The target was a bacterial DUF433 domain-containing protein: MQLEDYFDFLAPDDIRLKGTRVGIETILYDFIHRCRTPEAIAQSYPSLSLEQVYATILYYLHNQEAVSAYLADWMEWSHQRREEQRQNPPPQVLKLRQLKAEKAASQ

The starting binder was an antibody Fv: VH: QVQLVQSGAEVKKPGASVKVSCKASGYTFINNLIHWVRQAPGQGLEWIGYINPSSGDTYYNQKFKNRVTMTRDTSTSTAYMELSRLRSEDTAVYYCAREWKDASRALFAMDIWGQGTTLTVSS VL: DIQMTQSPSSLSASVGDRVTITCKASQSLLTNGNNYLNWYQQKPGKAPKLLIYAASNLQSGVPSRFSGSGSGTDFTLTISPVQAEDFATYYCQQSLQKARTFGAGTKLELK

Computed backbone of the complex, before any changes:
Amino acid sequence: MQLEDYFDFLAPDDIRLKGTRVGIETILYDFIHRCRTPEAIAQSYPSLSLEQVYATILYYLHNQEAVSAYLADWMEWSHQRREEQRQNPPPQVLKLRQLKAEKAASQ
Amino acid sequence: QVQLVQSGAEVKKPGASVKVSCKASGYTFINNLIHWVRQAPGQGLEWIGYINPSSGDTYYNQKFKNRVTMTRDTSTSTAYMELSRLRSEDTAVYYCAREWKDASRALFAMDIWGQGTTLTVSS
Amino acid sequence: DIQMTQSPSSLSASVGDRVTITCKASQSLLTNGNNYLNWYQQKPGKAPKLLIYAASNLQSGVPSRFSGSGSGTDFTLTISPVQAEDFATYYCQQSLQKARTFGAGTKLELK
């Protein structure tokens, strides 16, 4: 079993643990930025084995430049997504704001 | 050695459904995405979508999202594409293709193609 | 989705000619030092065949008279010298997004 066999490569920005919907960014963010141990990460995601967590970390260590760029792009995308949502709220949020305004006006 | 073998030609009437099969051999079926691509007579290649055989997750071209269903059977190493509410413009050759990957660089290319399945939709 | 524009739609050439086919993407295909652009050859009645991956890498078994170049949004397939078996339709395809997209194709015909 080769290291790449632990993953599903869907697109350059979408690499997941094989057979799951869990992206490598989920594990790597916890490991790199939240400084969690592999054991703690595995306990947090019941669908993942400790072996899968270590395989993801090993993949990162073997491909640090590319995987760091992958993770950085994911974090930037997440930041831009929150900024867009703040400026262009989803219809449900706009509806809640409208309902609040209508209640205030009827008072 | 590595090959994709598709089911035979189909003739259907408008409004019917078709299910095309794609049997993989010579590699580990769950390791690679399977794409479906069609080509109408005299036209170019049109991407329909993919299935991840390991998880069963799919991603469809928006044009087909409400009419296409992709499934797989890992025990037979076979992918399926079903297209419903057929119209005459669905007349095409339908290909399945395996997508090769380079894990270290995350590169992707459709390196193995099925022979194609001809679908004719006519009244 | 990323649109792929090929030009020309068709061209005529003689055996021995140098032929250039272009492909333009609606947004850059360059990320992390890689160009996510592939080239395929298709002969009538047959499935497409992968020629070039990642803009410039020849697939195993593809003759060296095929070469790919370009980066970002602008890509070129070159055939030099053209052989009798090269008269076919050529497609570019991007693999950067989940929704893979193909160019409309370039038909290379015998003059």
């Amino acid at each position: 079993m080769q290291l790449e066999d632990y993953f599903d490569f869907l697109a350059p920005d979408d690499i997941r643990l094989k057979g799951t919907r869990v992206g490598i960014e989920t594990i790597l963010y916890d490991f790199i930025h939240r400084c969690r141990t592999p054991e703690a990460i595995a306990q947090s995601y019941p669908s993942l084995s400790l072996e899968q967590v270590y395989a993801t970390i090993l993949y990162y260590l073997h491909n640090q430049e590319a995987v760091s760029a992958y993770l950085a792009d994911w974090m930037e995308w997440s930041h831009q997504r929150r900024e867009e949502q703040r400026q262009n709220p989803p219809p449900q949020v706009l509806k809640l704001r409208q309902l609040k305004a209508e209640k205030a006006a009827s008072q | 050695q590595v090959q994709l073998v598709q089911s035979g030609a189909e003739v259907k009437k408008p409004g019917a459904s078709v299910k095309v099969s794609c049997k993989a051999s010579g590699y580990t079926f769950i390791n690679n995405l399977i794409h479906w691509v069609r080509q109408a007579p005299g036209q170019g290649l049109e991407w329909i979508g993919y299935i991840n055989p390991s998880s069963g997750d799919t991603y469809y071209n928006q044009k087909f999202k409400n009419r296409v269903t992709m499934t797989r059977d890992t025990s037979t190493s076979t992918a399926y594409m079903e297209l419903s509410r057929l119209r005459s413009e669905d007349t095409a050759v339908y290909y399945c293709a395996r997508e090769w990957k380079d894990a270290s660089r995350a590169l992707f290319a459709m390196d193995i193609w099925g022979q194609g399945t001809t679908l004719t939709v006519s009244s | 989705d990323i649109q792929m524009t090929q030009s020309p739609s068709s061209l005529s050439a003689s055996v021995g000619d140098r032929v250039t086919i272009t492909c333009k993407a609606s947004q850059s295909l360059l990320t992390n030092g890689n160009n996510y652009l592939n080239w395929y050859q298709q002969k009538p009645g047959k499935a497409p065949k992968l020629l070039i991956y990642a803009a410039s890498n020849l697939q195993s078994g593809v003759p060296s008279r095929f070469s790919g170049s370009g980066s970002g949004t602008d890509f070129t397939l070159t055939i030099s010298p053209v052989q009798a078996e090269d008269f076919a339709t050529y497609y570019c395809q991007q693999s950067l997004q989940k929704a893979r997209t193909f160019g409309a194709g370039t038909k290379l015909e015998l003059k």

The site centred on a stretch of strand and loop running from target D8 to R21, flanked by helical residues such as Y59 and D73. At the start, heavy-chain CDR-H2 lay against target D8, L10, G19 and R21, CDR-H3 covered F9 through P12, and the light chain met L10, P12 and D14. Residues are numbered sequentially along each chain, not by an antibody scheme. All structures and outcomes were computed, and none was measured in a laboratory.

In round 1, light-chain T31->K came out ahead of the starting design in the prediction. The threonine, in CDR-L1, had only grazed target D73, whereas lysine formed a salt bridge with it. The longer, positively charged side chain probably supplied both the reach and the charge to engage this acidic helix residue. This variant became the working design.

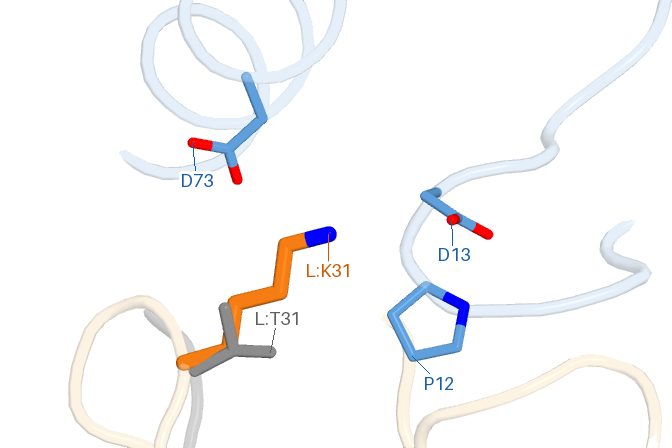
Light-chain T31->K, with the old side chain in gray, the new one in orange, and target P12, D13 and D73 in blue. These views use one predicted model apiece and draw its polar contacts as dashes; a bond that most other predictions lack is treated as absent in the text.

Round 2, heavy-chain S104->Y, left predicted binding about the same. Serine at this CDR-H3 position had brushed target N63 and A66, and the tyrosine rested against Y59 and N63. The closer contact brought no evident benefit, so the serine stayed.

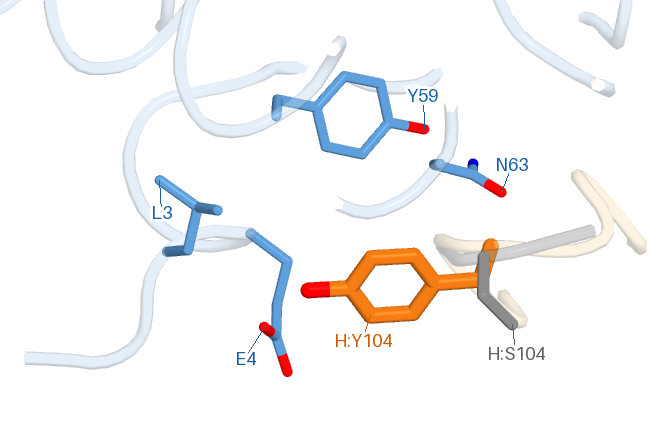
Heavy-chain S104->Y beside target L3, E4, Y59 and N63.

Heavy-chain N31->Q, in round 3, was predicted to be harmless, with no gain. The CDR-H1 asparagine had skimmed target D5 and K18, while glutamine, one methylene longer, leaned on K18. Such contact with a flexible lysine may be worth little, and the mutation was not kept.

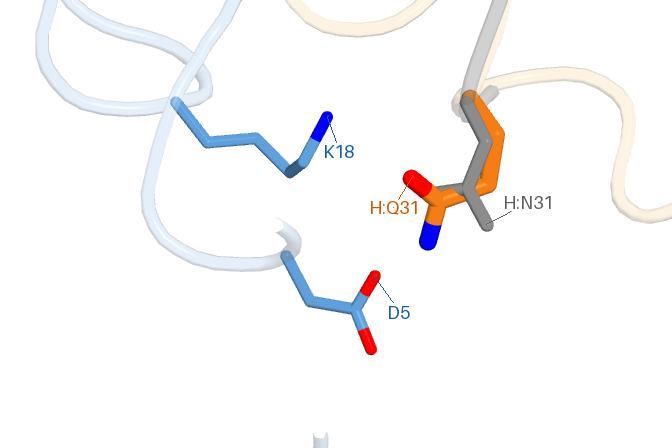
Heavy-chain N31->Q near target D5 and K18.

Round 4 tried heavy-chain K101->Y, which came out level with the working design in the prediction. Both side chains packed against target F9 from CDR-H3. With tyrosine, heavy-chain A103 lost its contact with target E4 and its backbone hydrogen bond to Y59, and heavy-chain F108 left target L10. The ring offered no net advantage and was not adopted.

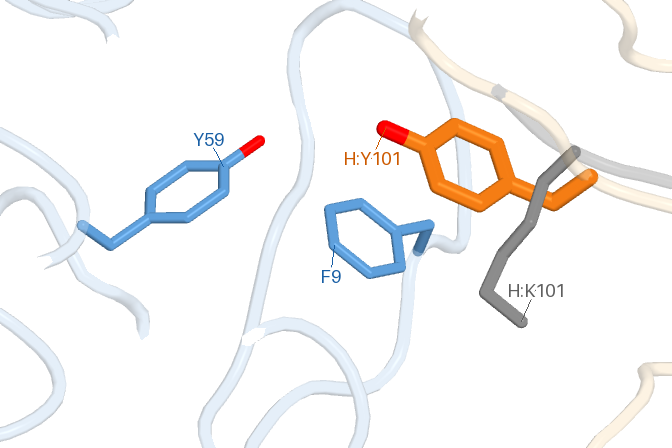
Heavy-chain K101->Y with target F9 and Y59.

With heavy-chain K101->V in round 5, predicted binding was stronger. Valine lay against target F9 just as lysine had, so the contacts alone did not explain the gain. A compact hydrophobic side chain may suit the phenyl ring better than a long, charged one that is costly to immobilize and shield from water. Valine entered the working design.

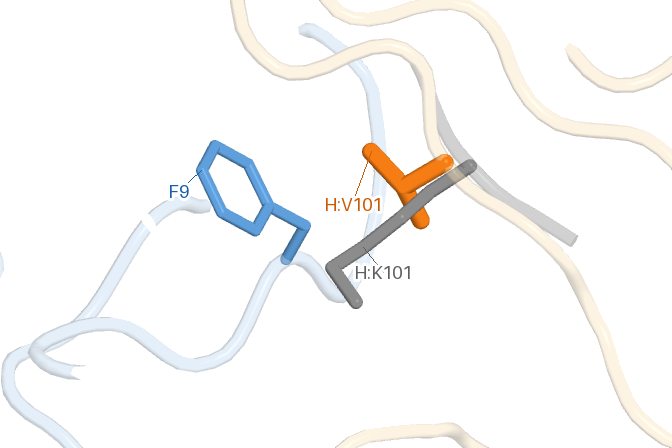
Heavy-chain K101->V next to target F9.

In round 6, heavy-chain N52->I was expected to enhance affinity, and it was carried forward. Isoleucine gave up the asparagine's hydrogen bond to target D8 but still packed against D8 and L10, and a nonpolar CDR-H2 residue plausibly made a better neighbour for the leucine. Other contacts shifted too. Light-chain N32 gained a hydrogen bond to target D73, heavy-chain L33 left target L10, and heavy-chain A103 lost its links to target E4 and Y59.

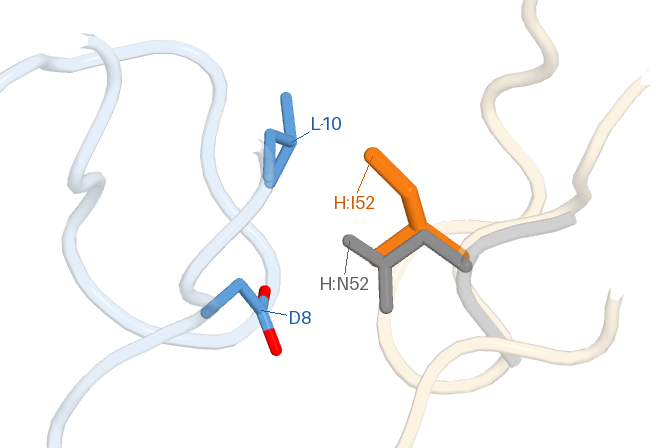
Heavy-chain N52->I beside target D8 and L10.

Light-chain Y36->R came out behind in the prediction for round 7 and was dropped. Either residue contacted target P12, but an aromatic face generally fits a proline ring well, and arginine was probably a poorer match. Light-chain N32 also lost its hold on target A69 and D73. Renewed contacts from heavy-chain A103 and F108 did not compensate.

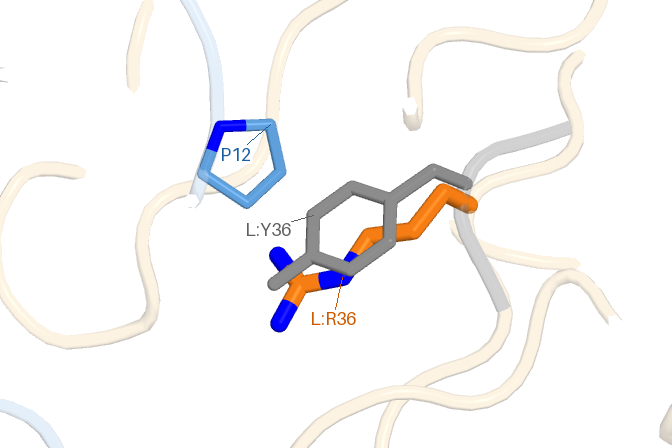
Light-chain Y36->R next to target P12.

Round 8, heavy-chain F108->Y, made no appreciable difference to predicted binding. Both rings covered target F9, A11 and P12, and heavy-chain L33 regained contact with target L10. The patch seemed to tolerate an added hydroxyl without rewarding it, and phenylalanine remained.

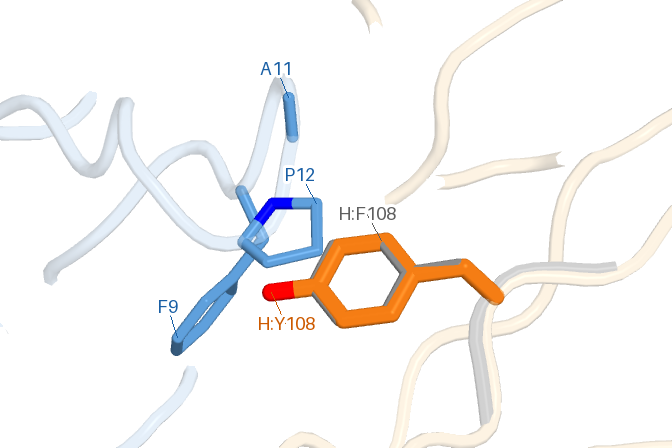
Heavy-chain F108->Y with target F9, A11 and P12.

In round 9, heavy-chain I52->V was predicted to be neutral. The smaller branched side chain still reached target D8 and L10, which suggested that either aliphatic residue would serve. Heavy-chain L33 met target L10 and heavy-chain D57 formed a salt bridge with target R16, while light-chain N32 lost its hydrogen bond to target D73. The working design kept isoleucine.

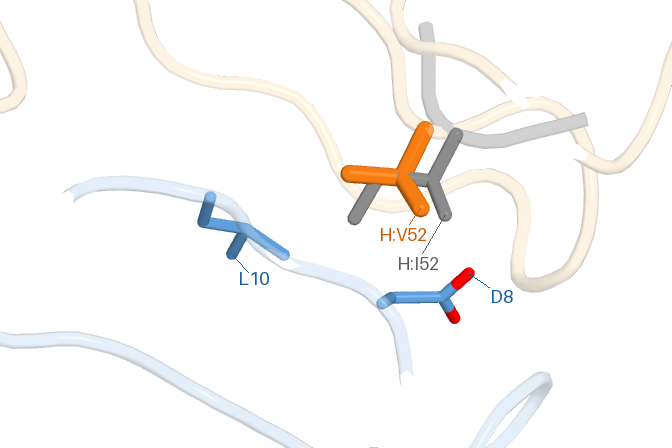
Heavy-chain I52->V near target D8 and L10.

Predicted binding was much weaker with heavy-chain V101->F in round 10. Phenylalanine still packed against target F9, and heavy-chain L33 gained contact with target L10, so the contacts did not account for the drop. Since tyrosine had also failed to help where valine did, the space beside F9 may favor a small side chain over a ring. Valine was retained.

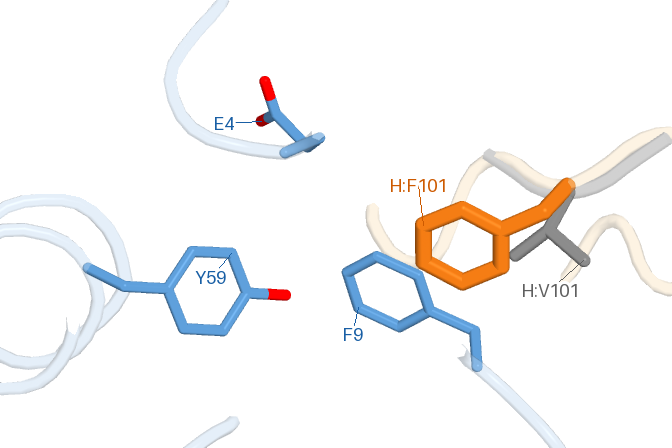
Heavy-chain V101->F with target E4, F9 and Y59.

Round 11 introduced heavy-chain E99->F, which was predicted to be helpful and joined the working design. Glutamate at this CDR-H3 position had only grazed target F9, and phenylalanine made similarly faint contact with F9 and L10. Heavy-chain L33 and light-chain K98 now packed against target L10, while heavy-chain F108 left target F9. The benefit may have been indirect, with hydrophobic bulk shaping the binder surface around L10.

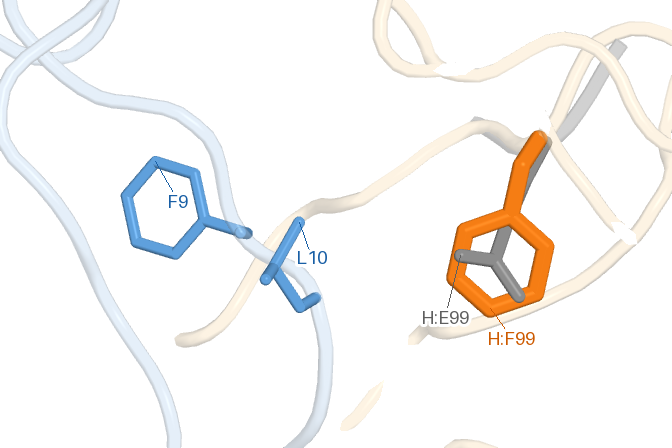
Heavy-chain E99->F near target F9 and L10.

Heavy-chain S54->R, in round 12, was expected to reduce affinity sharply and was discarded. The CDR-H2 serine had hydrogen-bonded to target D8 and the backbone of G19 while resting against K18. Arginine lost those bonds and brought a positive charge close to that lysine. The backbone hydrogen bond to K18 moved from heavy-chain I30 to N31, and heavy-chain I52 and S55 lost contact with target D8 and G19, respectively. Both bulk and repulsion probably disturbed this snug polar site.

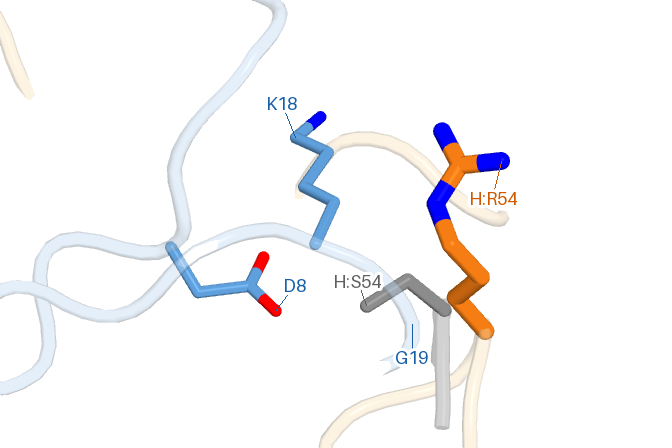
Heavy-chain S54->R beside target D8, K18 and G19.

In round 13, heavy-chain A103->D was predicted to be harmful. Alanine had packed against target F9, whereas aspartate merely brushed E4. A carboxylate was probably ill suited to a spot between a nonpolar ring and another acid. Light-chain N32 also lost its hydrogen bond to target D73, although heavy-chain F108 picked up target F9 and light-chain K31 picked up target P12. Alanine stayed.

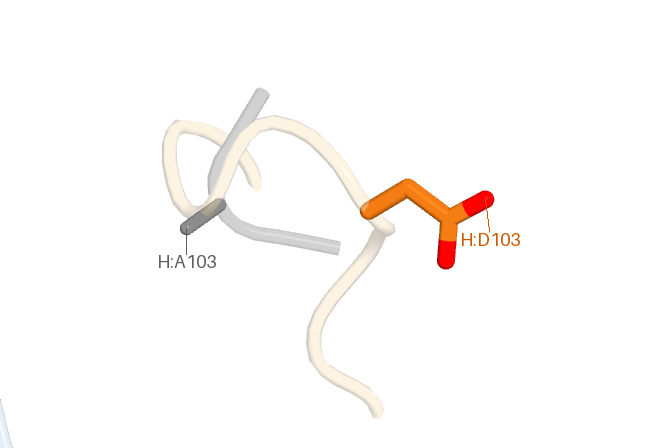
Heavy-chain A103->D, with the old binder overlaid on the new pose.

Round 14, light-chain L96->K, left expected affinity essentially unchanged and was not kept. Both residues only skirted target A11, P12 and D13, though light-chain K31 gained packing against P12 and D13. This CDR-L3 position appeared too peripheral for the new charge to matter.

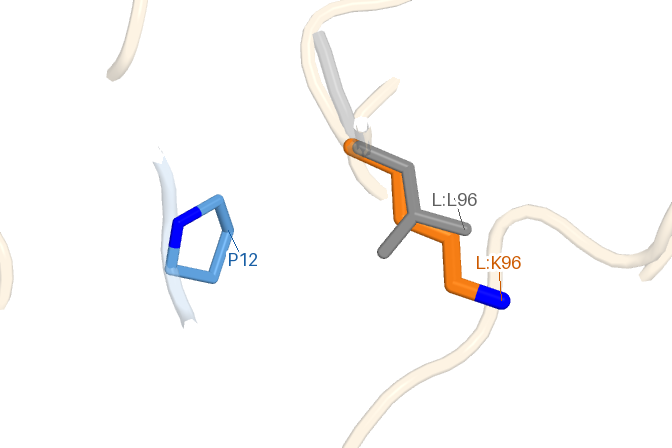
Light-chain L96->K near target P12.

For round 15, heavy-chain F99->A came out behind in the prediction, so phenylalanine was retained. Its light contact with target F9 and L10 disappeared, and alanine made no stable contact of its own. With both glutamate and alanine trailing phenylalanine, the ring itself seemed to contribute something beyond the removal of a charge.

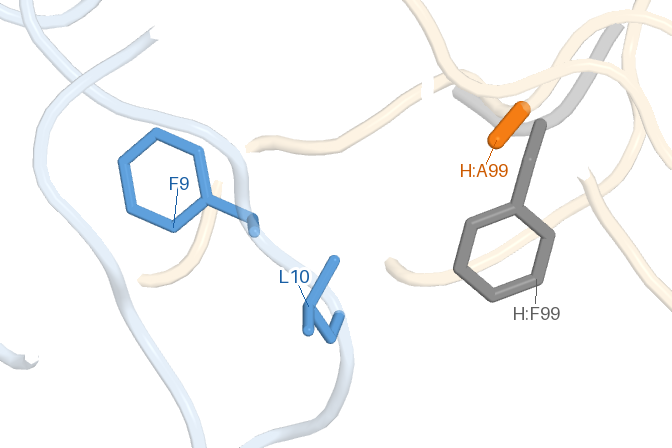
Heavy-chain F99->A with target F9 and L10.

Heavy-chain V101->K restored the starting residue in round 16, and predicted binding was weaker. Contact with target F9 again persisted and gave no explanation. The result agreed with round 5, showing that the preference for valine held after the changes at heavy-chain positions 52 and 99. Valine stayed in place.

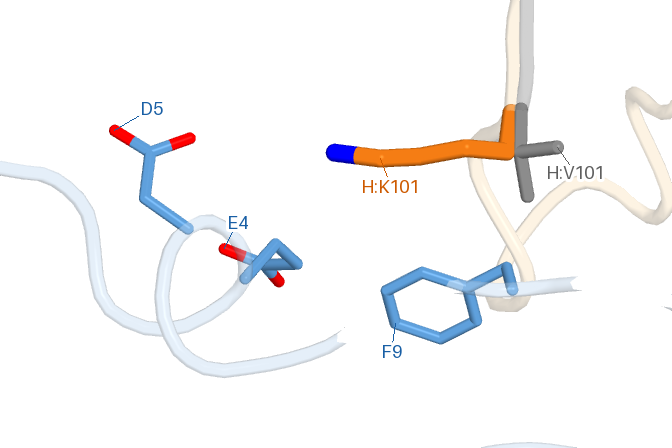
Heavy-chain V101->K beside target E4, D5 and F9.

In round 17, light-chain N32->H came out about even in the prediction. Histidine reproduced the asparagine's packing against target A69 and its hydrogen bond to D73, presumably because both can donate a hydrogen bond at a similar reach. The working design was left as it was.

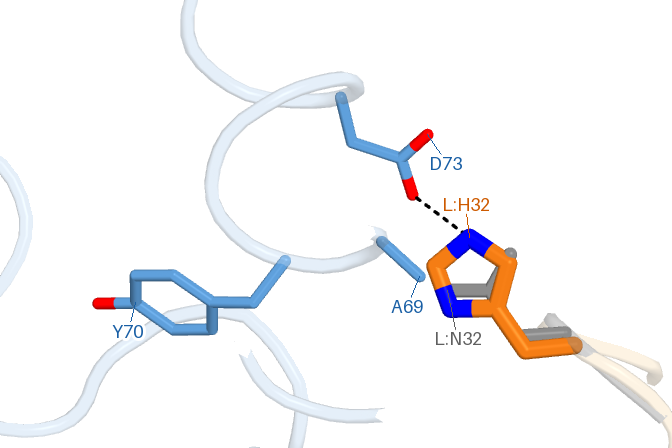
Light-chain N32->H with target A69, Y70 and D73.

The best design overall combined heavy-chain N52->I/E99->F/K101->V with light-chain T31->K. Its predicted binding was much stronger than that of the start, and its interface was modelled with confidence.

Its sequence was: VH: QVQLVQSGAEVKKPGASVKVSCKASGYTFINNLIHWVRQAPGQGLEWIGYIIPSSGDTYYNQKFKNRVTMTRDTSTSTAYMELSRLRSEDTAVYYCARFWVDASRALFAMDIWGQGTTLTVSS VL: DIQMTQSPSSLSASVGDRVTITCKASQSLLKNGNNYLNWYQQKPGKAPKLLIYAASNLQSGVPSRFSGSGSGTDFTLTISPVQAEDFATYYCQQSLQKARTFGAGTKLELK

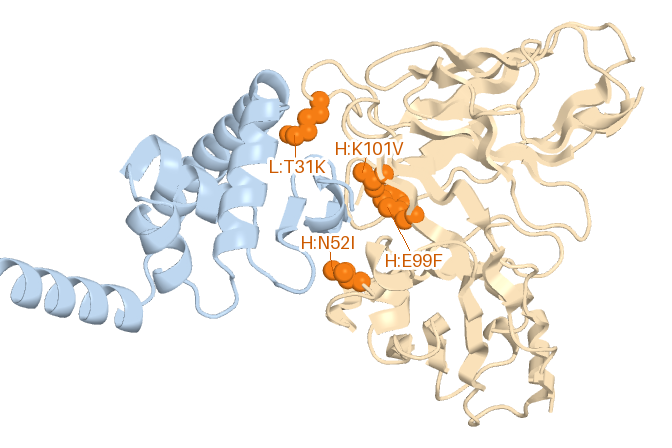
The whole final complex, with the target in pale blue, the binder in pale orange and the side chains that differ from the start as orange spheres.

Against this target, the predictions favored a well-fitted nonpolar surface over F9 through P12. That meant a branched aliphatic residue at heavy-chain 52, phenylalanine at heavy-chain 99, compact valine and alanine at heavy-chain 101 and 103, and aromatic rings at heavy-chain 108 and light-chain 36.

Around that core, they favored matched polar partners: the small hydroxyl side chain of heavy-chain S54 for target D8 and G19, and a positive charge at light-chain 31 with a hydrogen-bond donor at light-chain 32 for target D73. The final model also had salt bridges from heavy-chain D57 to target R21 and from light-chain K98 to target D14, and a hydrogen bond from light-chain R100 to the backbone of target L10, though these positions were never varied.

The predictions disfavored, above all, arginine at heavy-chain 54 and phenylalanine at heavy-chain 101. They also went against lysine at heavy-chain 101, aspartate at heavy-chain 103, and the loss of the ring at heavy-chain 99 or light-chain 36. Extra contact at the rim, from heavy-chain 31 or 104, brought no predicted gain.